A tyrosine with a leucine one helical turn away marked one end of the binding site on the target, a Dyella protein containing a replicative helicase inhibitor G39P N-terminal domain.

Target sequence: MPATRLEIELLLNNLDNAMPRLLNDNQGIEFWVEFLQRADAIKEQVTLDHYEWVSTRIDEIPMKYGMVPPSCWMSV

Starting minibinder, 78 residues: FEELREIYQEMKRIVRAELIFLRDLYRFVSSEESSFLSEEEKKSIKSILERIMKSLILIVREIEEMEIELARLAKEAQ

This is the structural model for those sequences.
Amino acid sequence: MPATRLEIELLLNNLDNAMPRLLNDNQGIEFWVEFLQRADAIKEQVTLDHYEWVSTRIDEIPMKYGMVPPSCWMSV
Amino acid sequence: FEELREIYQEMKRIVRAELIFLRDLYRFVSSEESSFLSEEEKKSIKSILERIMKSLILIVREIEEMEIELARLAKEAQ
């Protein structure tokens, strides 16, 4: 059952709040494995009409903590 | 649109399962349970695993870009 916009915002906030623990517990490539798993769990709850803005919001979260998201890895 | 999206989601789940397997292998090589490997062997194996995991993460990202394009097409078709 797809999440409402309010539920999506709560899921995004929960992911953001988990970031210090994720970064502390997982180093390097292991962080991205964990982050992507959690990110996809959110994205699977999102209808297509919300998919693009939710994906953008999720990509911005690691950038707040100085991490380069995978979407930028192919720019070279 | 929904059928194709389900295919993309299943593709991502398959790749993430491989990522989880490789992460667990990476952790095993880093642990005391792999003491039969020399430090040089551990470093070499971990380097290979990291390269493979990075490639798989990029594949997940490519699939996500296809989902974004699908979302855009669905909007245009309304």

The binder's first helix faced the target's acidic Glu30, Glu34, Asp40 and Glu44, while its second ran from target Ile29 and Trp73 to that tyrosine and leucine, Tyr51 and Leu48. All structures and binding outcomes here were computed, not measured. Each candidate was made from the best binder so far, the incumbent, and its mutations were carried forward only if it did better.

Arg23 to Tyr, Arg27 to Lys and Ala71 to Ser seemed to leave predicted affinity about where it was. Salt bridges to target Glu34 and Glu30 disappeared, but Tyr23 hydrogen-bonded to target Glu34 and Ser71 to the backbone of target Leu48, perhaps in compensation.

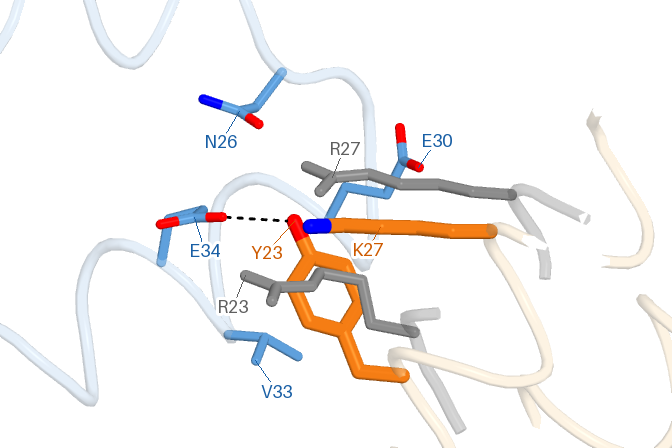
Arg23 to Tyr and Arg27 to Lys, with old side chains gray, new ones orange, and target Asn26, Glu30, Val33 and Glu34 blue. The close-ups each come from a single predicted structure, whose polar contacts are dashed; the description keeps to bonds found in a majority of the models.

With Met53 to Ala, Glu67 to Ala and Lys75 to Leu introduced, predicted affinity fell sharply. The alanines still touched target Ile29 and Tyr51, but that tyrosine lost its hydrogen bonds to binder residues 67 and 12. The shorter side chains probably buried less surface, outweighing Leu75's new packing against target Leu48.

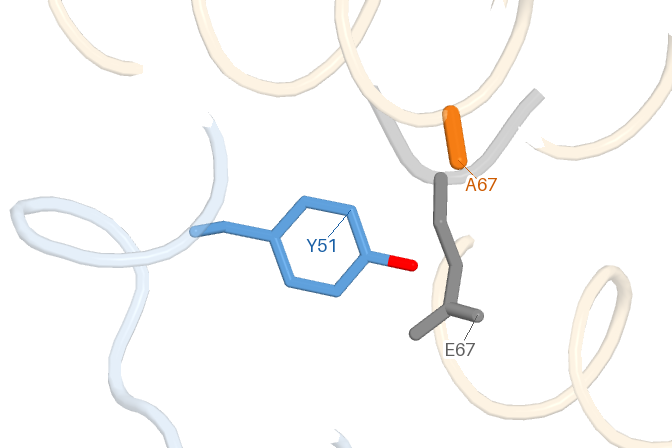
Glu67 to Ala beside target Tyr51.

When Gln9 to Arg, Ser30 to Lys and Glu67 to Ile were introduced, modelled binding improved, and this candidate became the incumbent. Arg9 lay against target Glu44 and Lys30 formed a new salt bridge with target Glu30, adding positive charge opposite an acidic surface. Ile67 gave up the hydrogen bond to target Tyr51 but offered its ring a nonpolar partner.

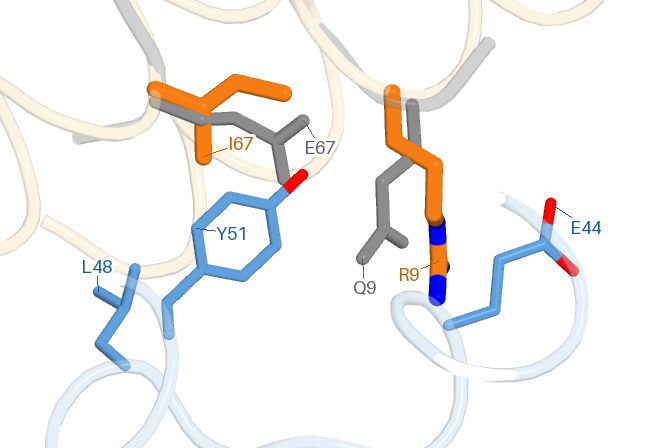
Glu67 to Ile and Gln9 to Arg near target Glu44, Leu48 and Tyr51.

Introducing Glu2 to Ala, Tyr26 to Asp and Glu64 to Arg brought a steep decline in predicted binding, and the binder could not be placed reliably. Tyr26 had rested on target Ile29 and Glu30, and Glu64 had paired with target Lys43. Both replacements could have set like charges together.

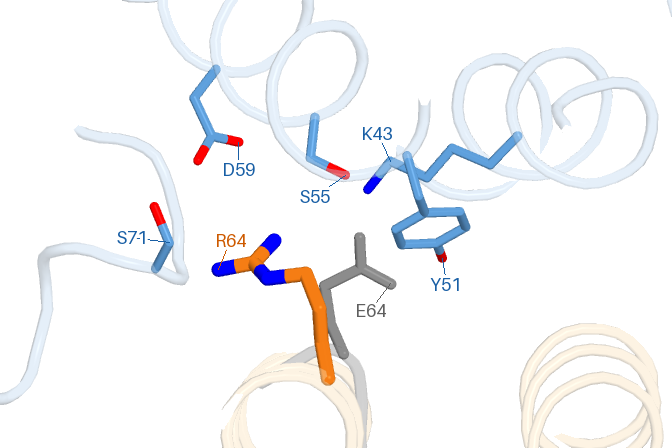
Glu64 to Arg, laid onto the incumbent's pose, near target Lys43, Tyr51 and Ser55.

The binder with Arg13 to Tyr, Ile67 to Trp and Ala71 to Asp was expected to bind far less avidly than the incumbent. Trp67 met target Leu48 instead of Tyr51, and Tyr13 found no lasting partner. Asp71 put a carboxylate where a methyl group had touched the same leucine, probably an unfavorable setting for a charge.

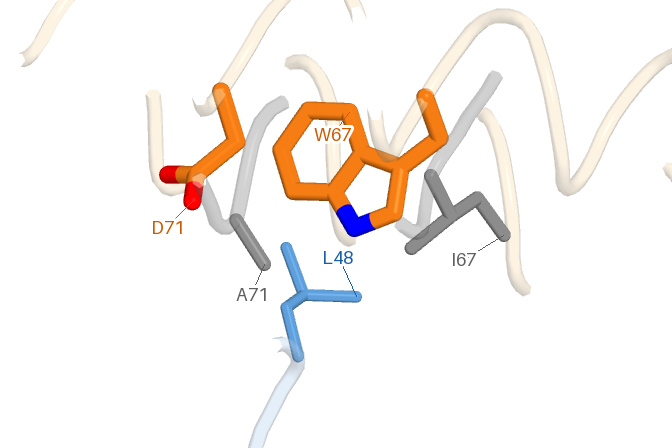
Ile67 to Trp and Ala71 to Asp at target Leu48, with the incumbent laid onto the new pose.

Much weaker binding was computed for Leu19 to Ile, Leu58 to Trp and Lys75 to Pro. Position 19 stayed on target Val33, whereas position 58 left target Trp73 for Pro70, Ser71 and Met74. The indole may have fitted poorly, or proline may have disturbed the end of the binder's second helix.

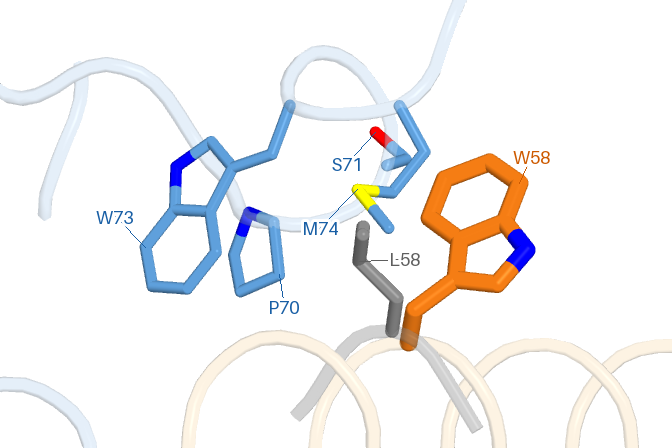
Leu58 to Trp among target Pro70, Ser71, Trp73 and Met74.

Arg5 to Asn, Glu50 to Gly and Leu58 to Tyr appeared to leave predicted affinity roughly unchanged. Arg5's hydrogen bonds to the backbone of target Lys43 and Val46 passed to binder Arg9, which may have covered the loss. Unlike tryptophan, Tyr58 kept contact with target Trp73.

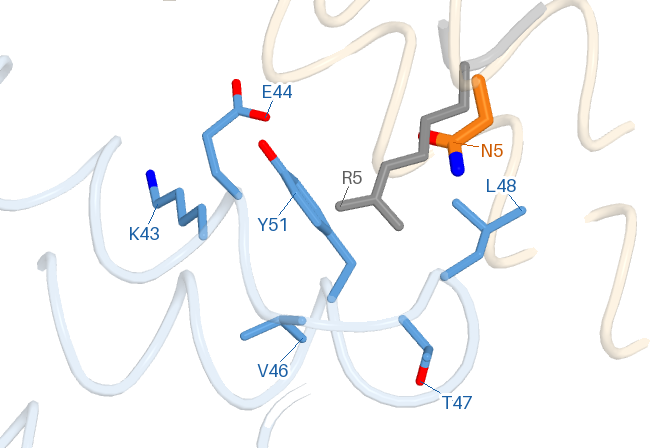
Arg5 to Asn near target Lys43, Val46, Leu48 and Tyr51.

With Arg5 to Phe, Arg16 to Leu and Lys54 to Leu introduced, predicted affinity rose, giving a new incumbent. Phe5 lay against target Thr47, Leu48 and Tyr51, while Arg9 again took up backbone hydrogen bonding. Leu16 traded a salt bridge with target Asp40 for packing against target Leu36, and Leu54 reached target Pro70. Better nonpolar coverage was a plausible shared cause.

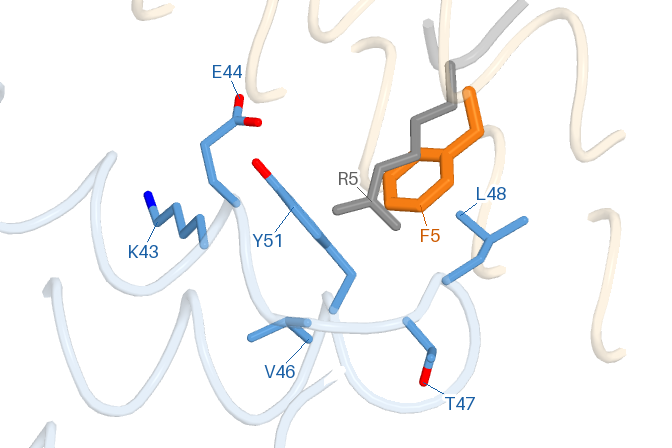
Arg5 to Phe near target Lys43, Thr47, Leu48 and Tyr51.

When Leu19 to Ala, Arg61 to Ala and Ala74 to Tyr were introduced, modelled binding improved, and all three were carried forward. Tyr74 covered target Leu48 and Asp49, where alanine had only grazed the leucine. Ala19 still met target Val33, now joined by binder Met53 and Ile57. Ala61 gave up a salt bridge with target Asp59 and settled on target Pro70. The smaller residues may have allowed a closer fit.

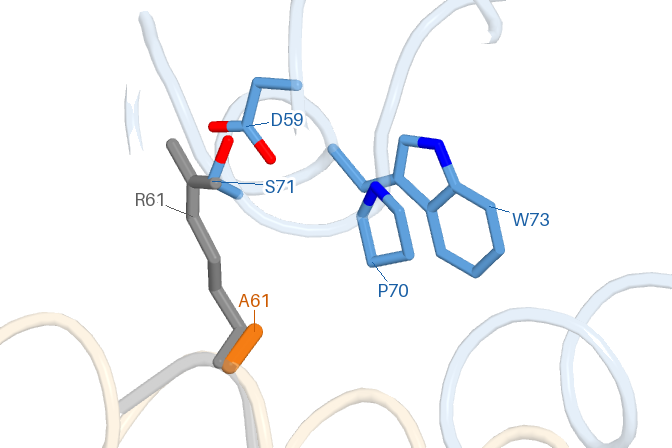
Arg61 to Ala near target Asp59, Pro70 and Trp73.

Introducing Arg9 to Val, Ile68 to Gln and Arg72 to Glu produced a decline in predicted binding. Valine could not replace arginine's hydrogen bonds to the target backbone. Gln68 bonded to target Ser55 but lost the packing against target Tyr51 and Glu52, and Glu72 turned a salt bridge with that glutamate into a likely repulsion.

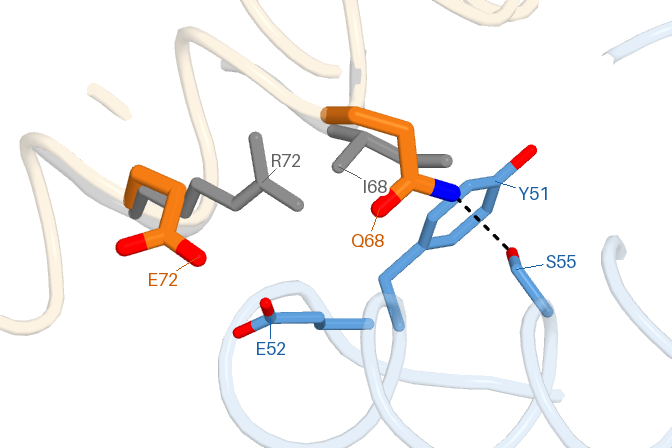
Ile68 to Gln and Arg72 to Glu facing target Tyr51, Glu52 and Ser55.

The binder with Glu64 to Gly, Ile67 to Pro and Tyr74 to Leu was predicted to bind less avidly than the incumbent. Gly64 lost the salt bridge to target Lys43 and hydrogen bonds to target Tyr51 and Ser55, while Leu74 no longer reached target Asp49. Glycine and proline may also have destabilized the helix.

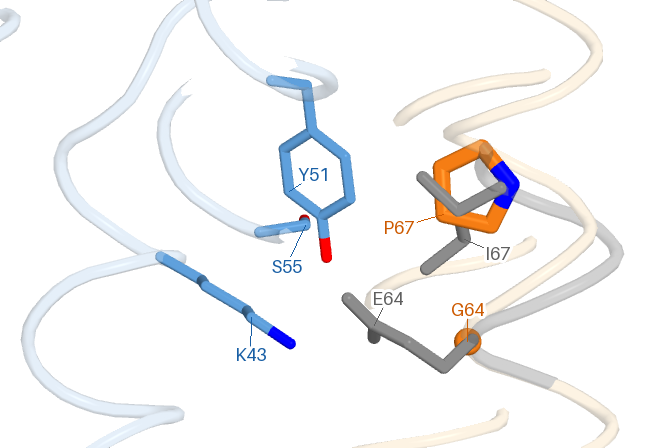
Glu64 to Gly and Ile67 to Pro near target Lys43, Tyr51 and Ser55.

Far weaker binding was computed for Arg23 to Phe, Tyr26 to Ile and Glu64 to Tyr. No trustworthy complex emerged, so the cause remained uncertain. Phenylalanine could not have reproduced Arg23's polar links to target Glu34 and Gln37, and Tyr64 may have been too bulky beside target Lys43 and Tyr51.

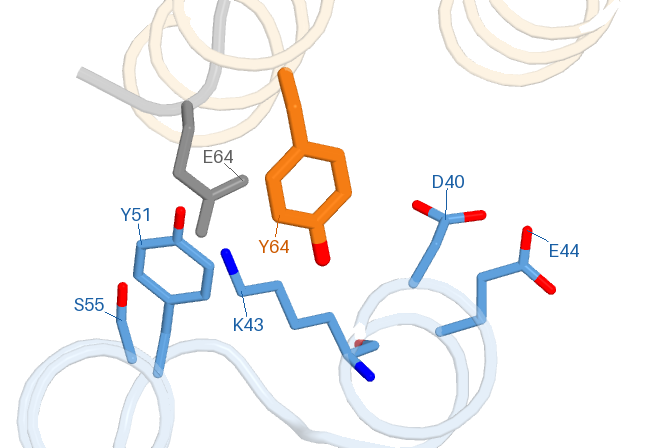
Glu64 to Tyr near target Asp40, Lys43, Tyr51 and Ser55.

Ile20 to Asn, Leu58 to Val and Ala71 to Trp seemed to leave predicted affinity much lower. Asn20 gained a hydrogen bond to target Gln37, but Val58 lost target Trp73. Trp71 spread over target Leu48 and Asp49 while binder Phe5 lost target Thr47 and Tyr51, suggesting that the large ring disturbed neighboring packing.

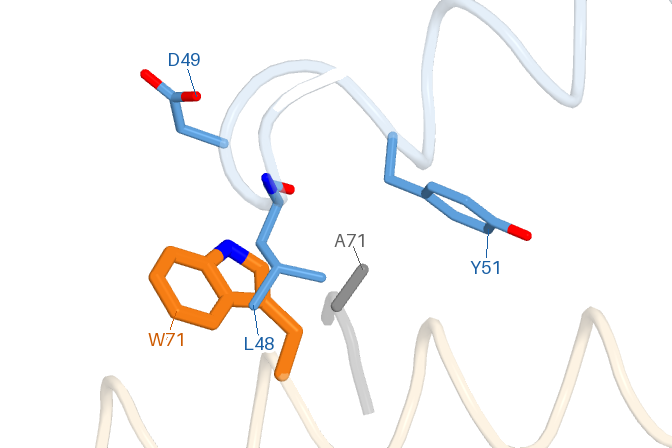
Ala71 to Trp beside target Leu48, Asp49 and Tyr51.

With Lys12 to Asp, Leu54 to Phe and Tyr74 to Gln introduced, predicted affinity fell steeply. Lys12 had formed a salt bridge with target Asp40 and a hydrogen bond with target Tyr51; aspartate kept neither and probably repelled the acid. Phe54 also lost target Ile29, and Gln74 lost target Asp49.

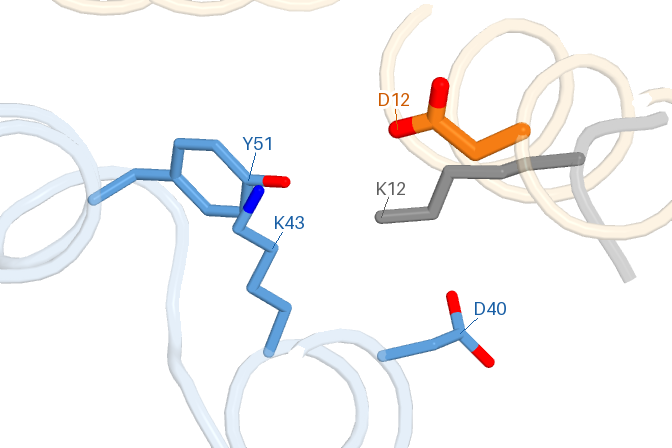
Lys12 to Asp near target Asp40, Lys43 and Tyr51.

When Ala61 to Val, Glu64 to Ile and Glu65 to Asp were introduced, modelled binding was essentially unchanged. Ile64 only brushed glutamate's former partners, so those polar bonds were dispensable in this combination. Val61 added contact with target Ser71, possibly offsetting the loss, and position 65 remained outside the interface.

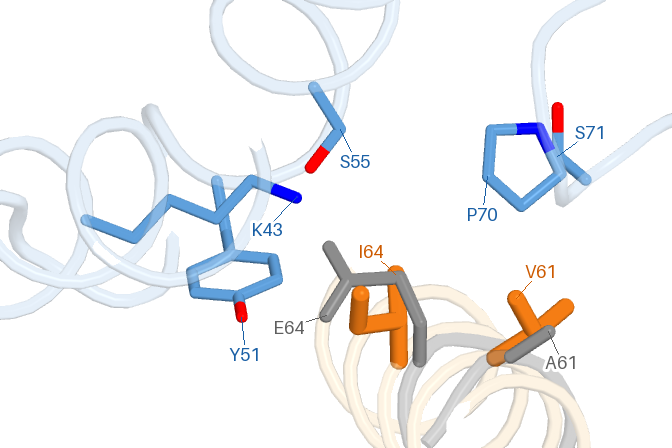
Glu64 to Ile and Ala61 to Val near target Lys43, Tyr51, Pro70 and Ser71.

Introducing Ile57 to Phe, Glu64 to Ala and Arg72 to Lys gave a large decline in predicted binding, with no dependable placement of the binder. Ile57 had nestled among target Ile29, Val33, Leu36, Pro70 and Trp73, where a phenyl ring may not have fitted. Its effect could not be separated from those of the other mutations.

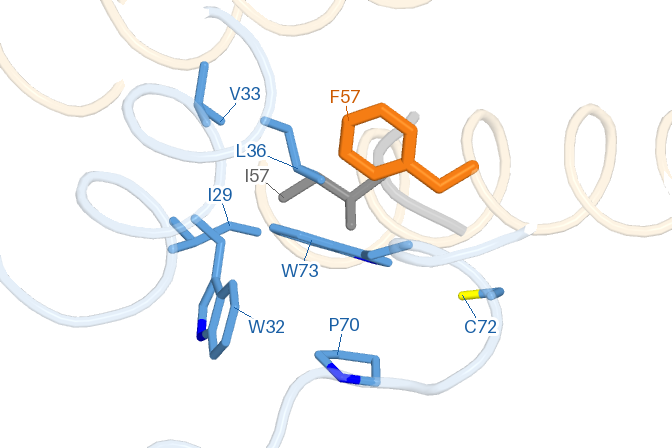
Ile57 to Phe among target Ile29, Val33, Leu36, Pro70 and Trp73.

The binder with Arg9 to His, Leu16 to Arg and Met53 to Tyr was expected to bind much less avidly than the incumbent. His9 touched target Glu44 and Tyr51 but lacked arginine's backbone hydrogen bonds, a plausible cost. Arg16 stayed on target Leu36 while exchanging target Asp40 for Gln37, and Tyr53 kept methionine's partners.

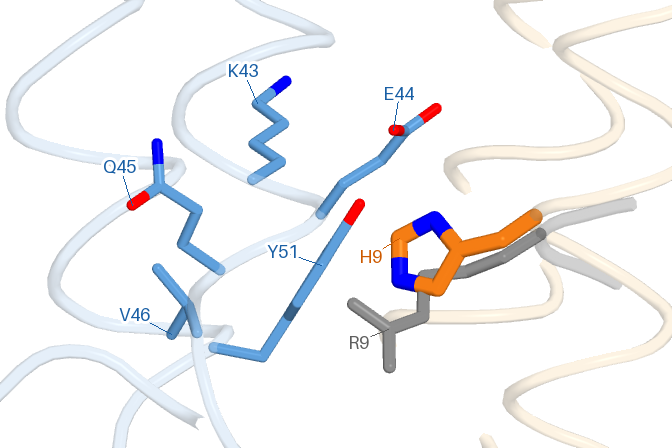
Arg9 to His near target Lys43, Glu44, Val46 and Tyr51.

The best design was therefore the ninth candidate, predicted to bind far better than the start. It combined Arg5 to Phe, Gln9 to Arg, Arg16 to Leu, Leu19 to Ala, Ser30 to Lys, Lys54 to Leu, Arg61 to Ala, Glu67 to Ile and Ala74 to Tyr, and its interface was modelled with confidence.

Final sequence: FEELFEIYREMKRIVLAEAIFLRDLYRFVKSEESSFLSEEEKKSIKSILERIMLSLILIVAEIEEMIIELARLYKEAQ

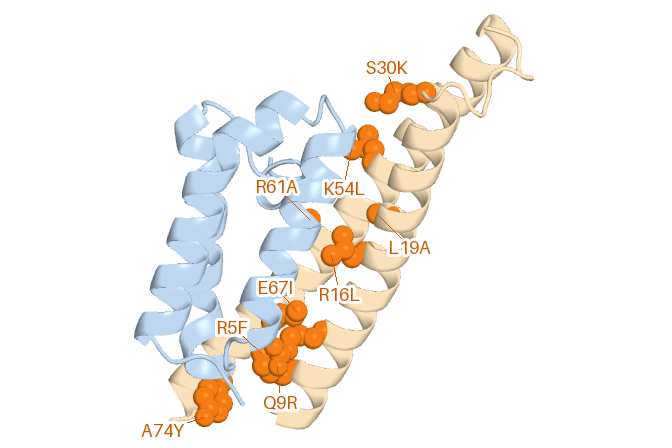
The whole final complex, with the target pale blue, the binder pale orange and side chains that differ from the start as orange spheres.

Because mutations always came in groups, preferences at single positions remained inferences. Along the binder's first helix, the predictions favored positive charge: Lys12 against target Asp40, Arg23, Arg27 and Lys30 around target Glu30 and Glu34, and Arg9 reaching the backbone of target Lys43, Glu44 and Val46.

They also favored nonpolar cover of two patches. Binder Leu16, Met53, Leu54, Ile57 and Leu58 covered the surface around target Ile29, Leu36 and Trp73, with alanine sufficient at 19 and 61. Binder Phe5, Ile67, Ile68 and Tyr74 surrounded target Leu48 and Tyr51, with a small, neutral residue at 71. Glutamate suited position 64, although a candidate with isoleucine did about as well. The predictions argued against acids at binder positions 12, 26, 71 and 72, tryptophan at 58, 67 and 71, phenylalanine at 57, and proline in the second helix.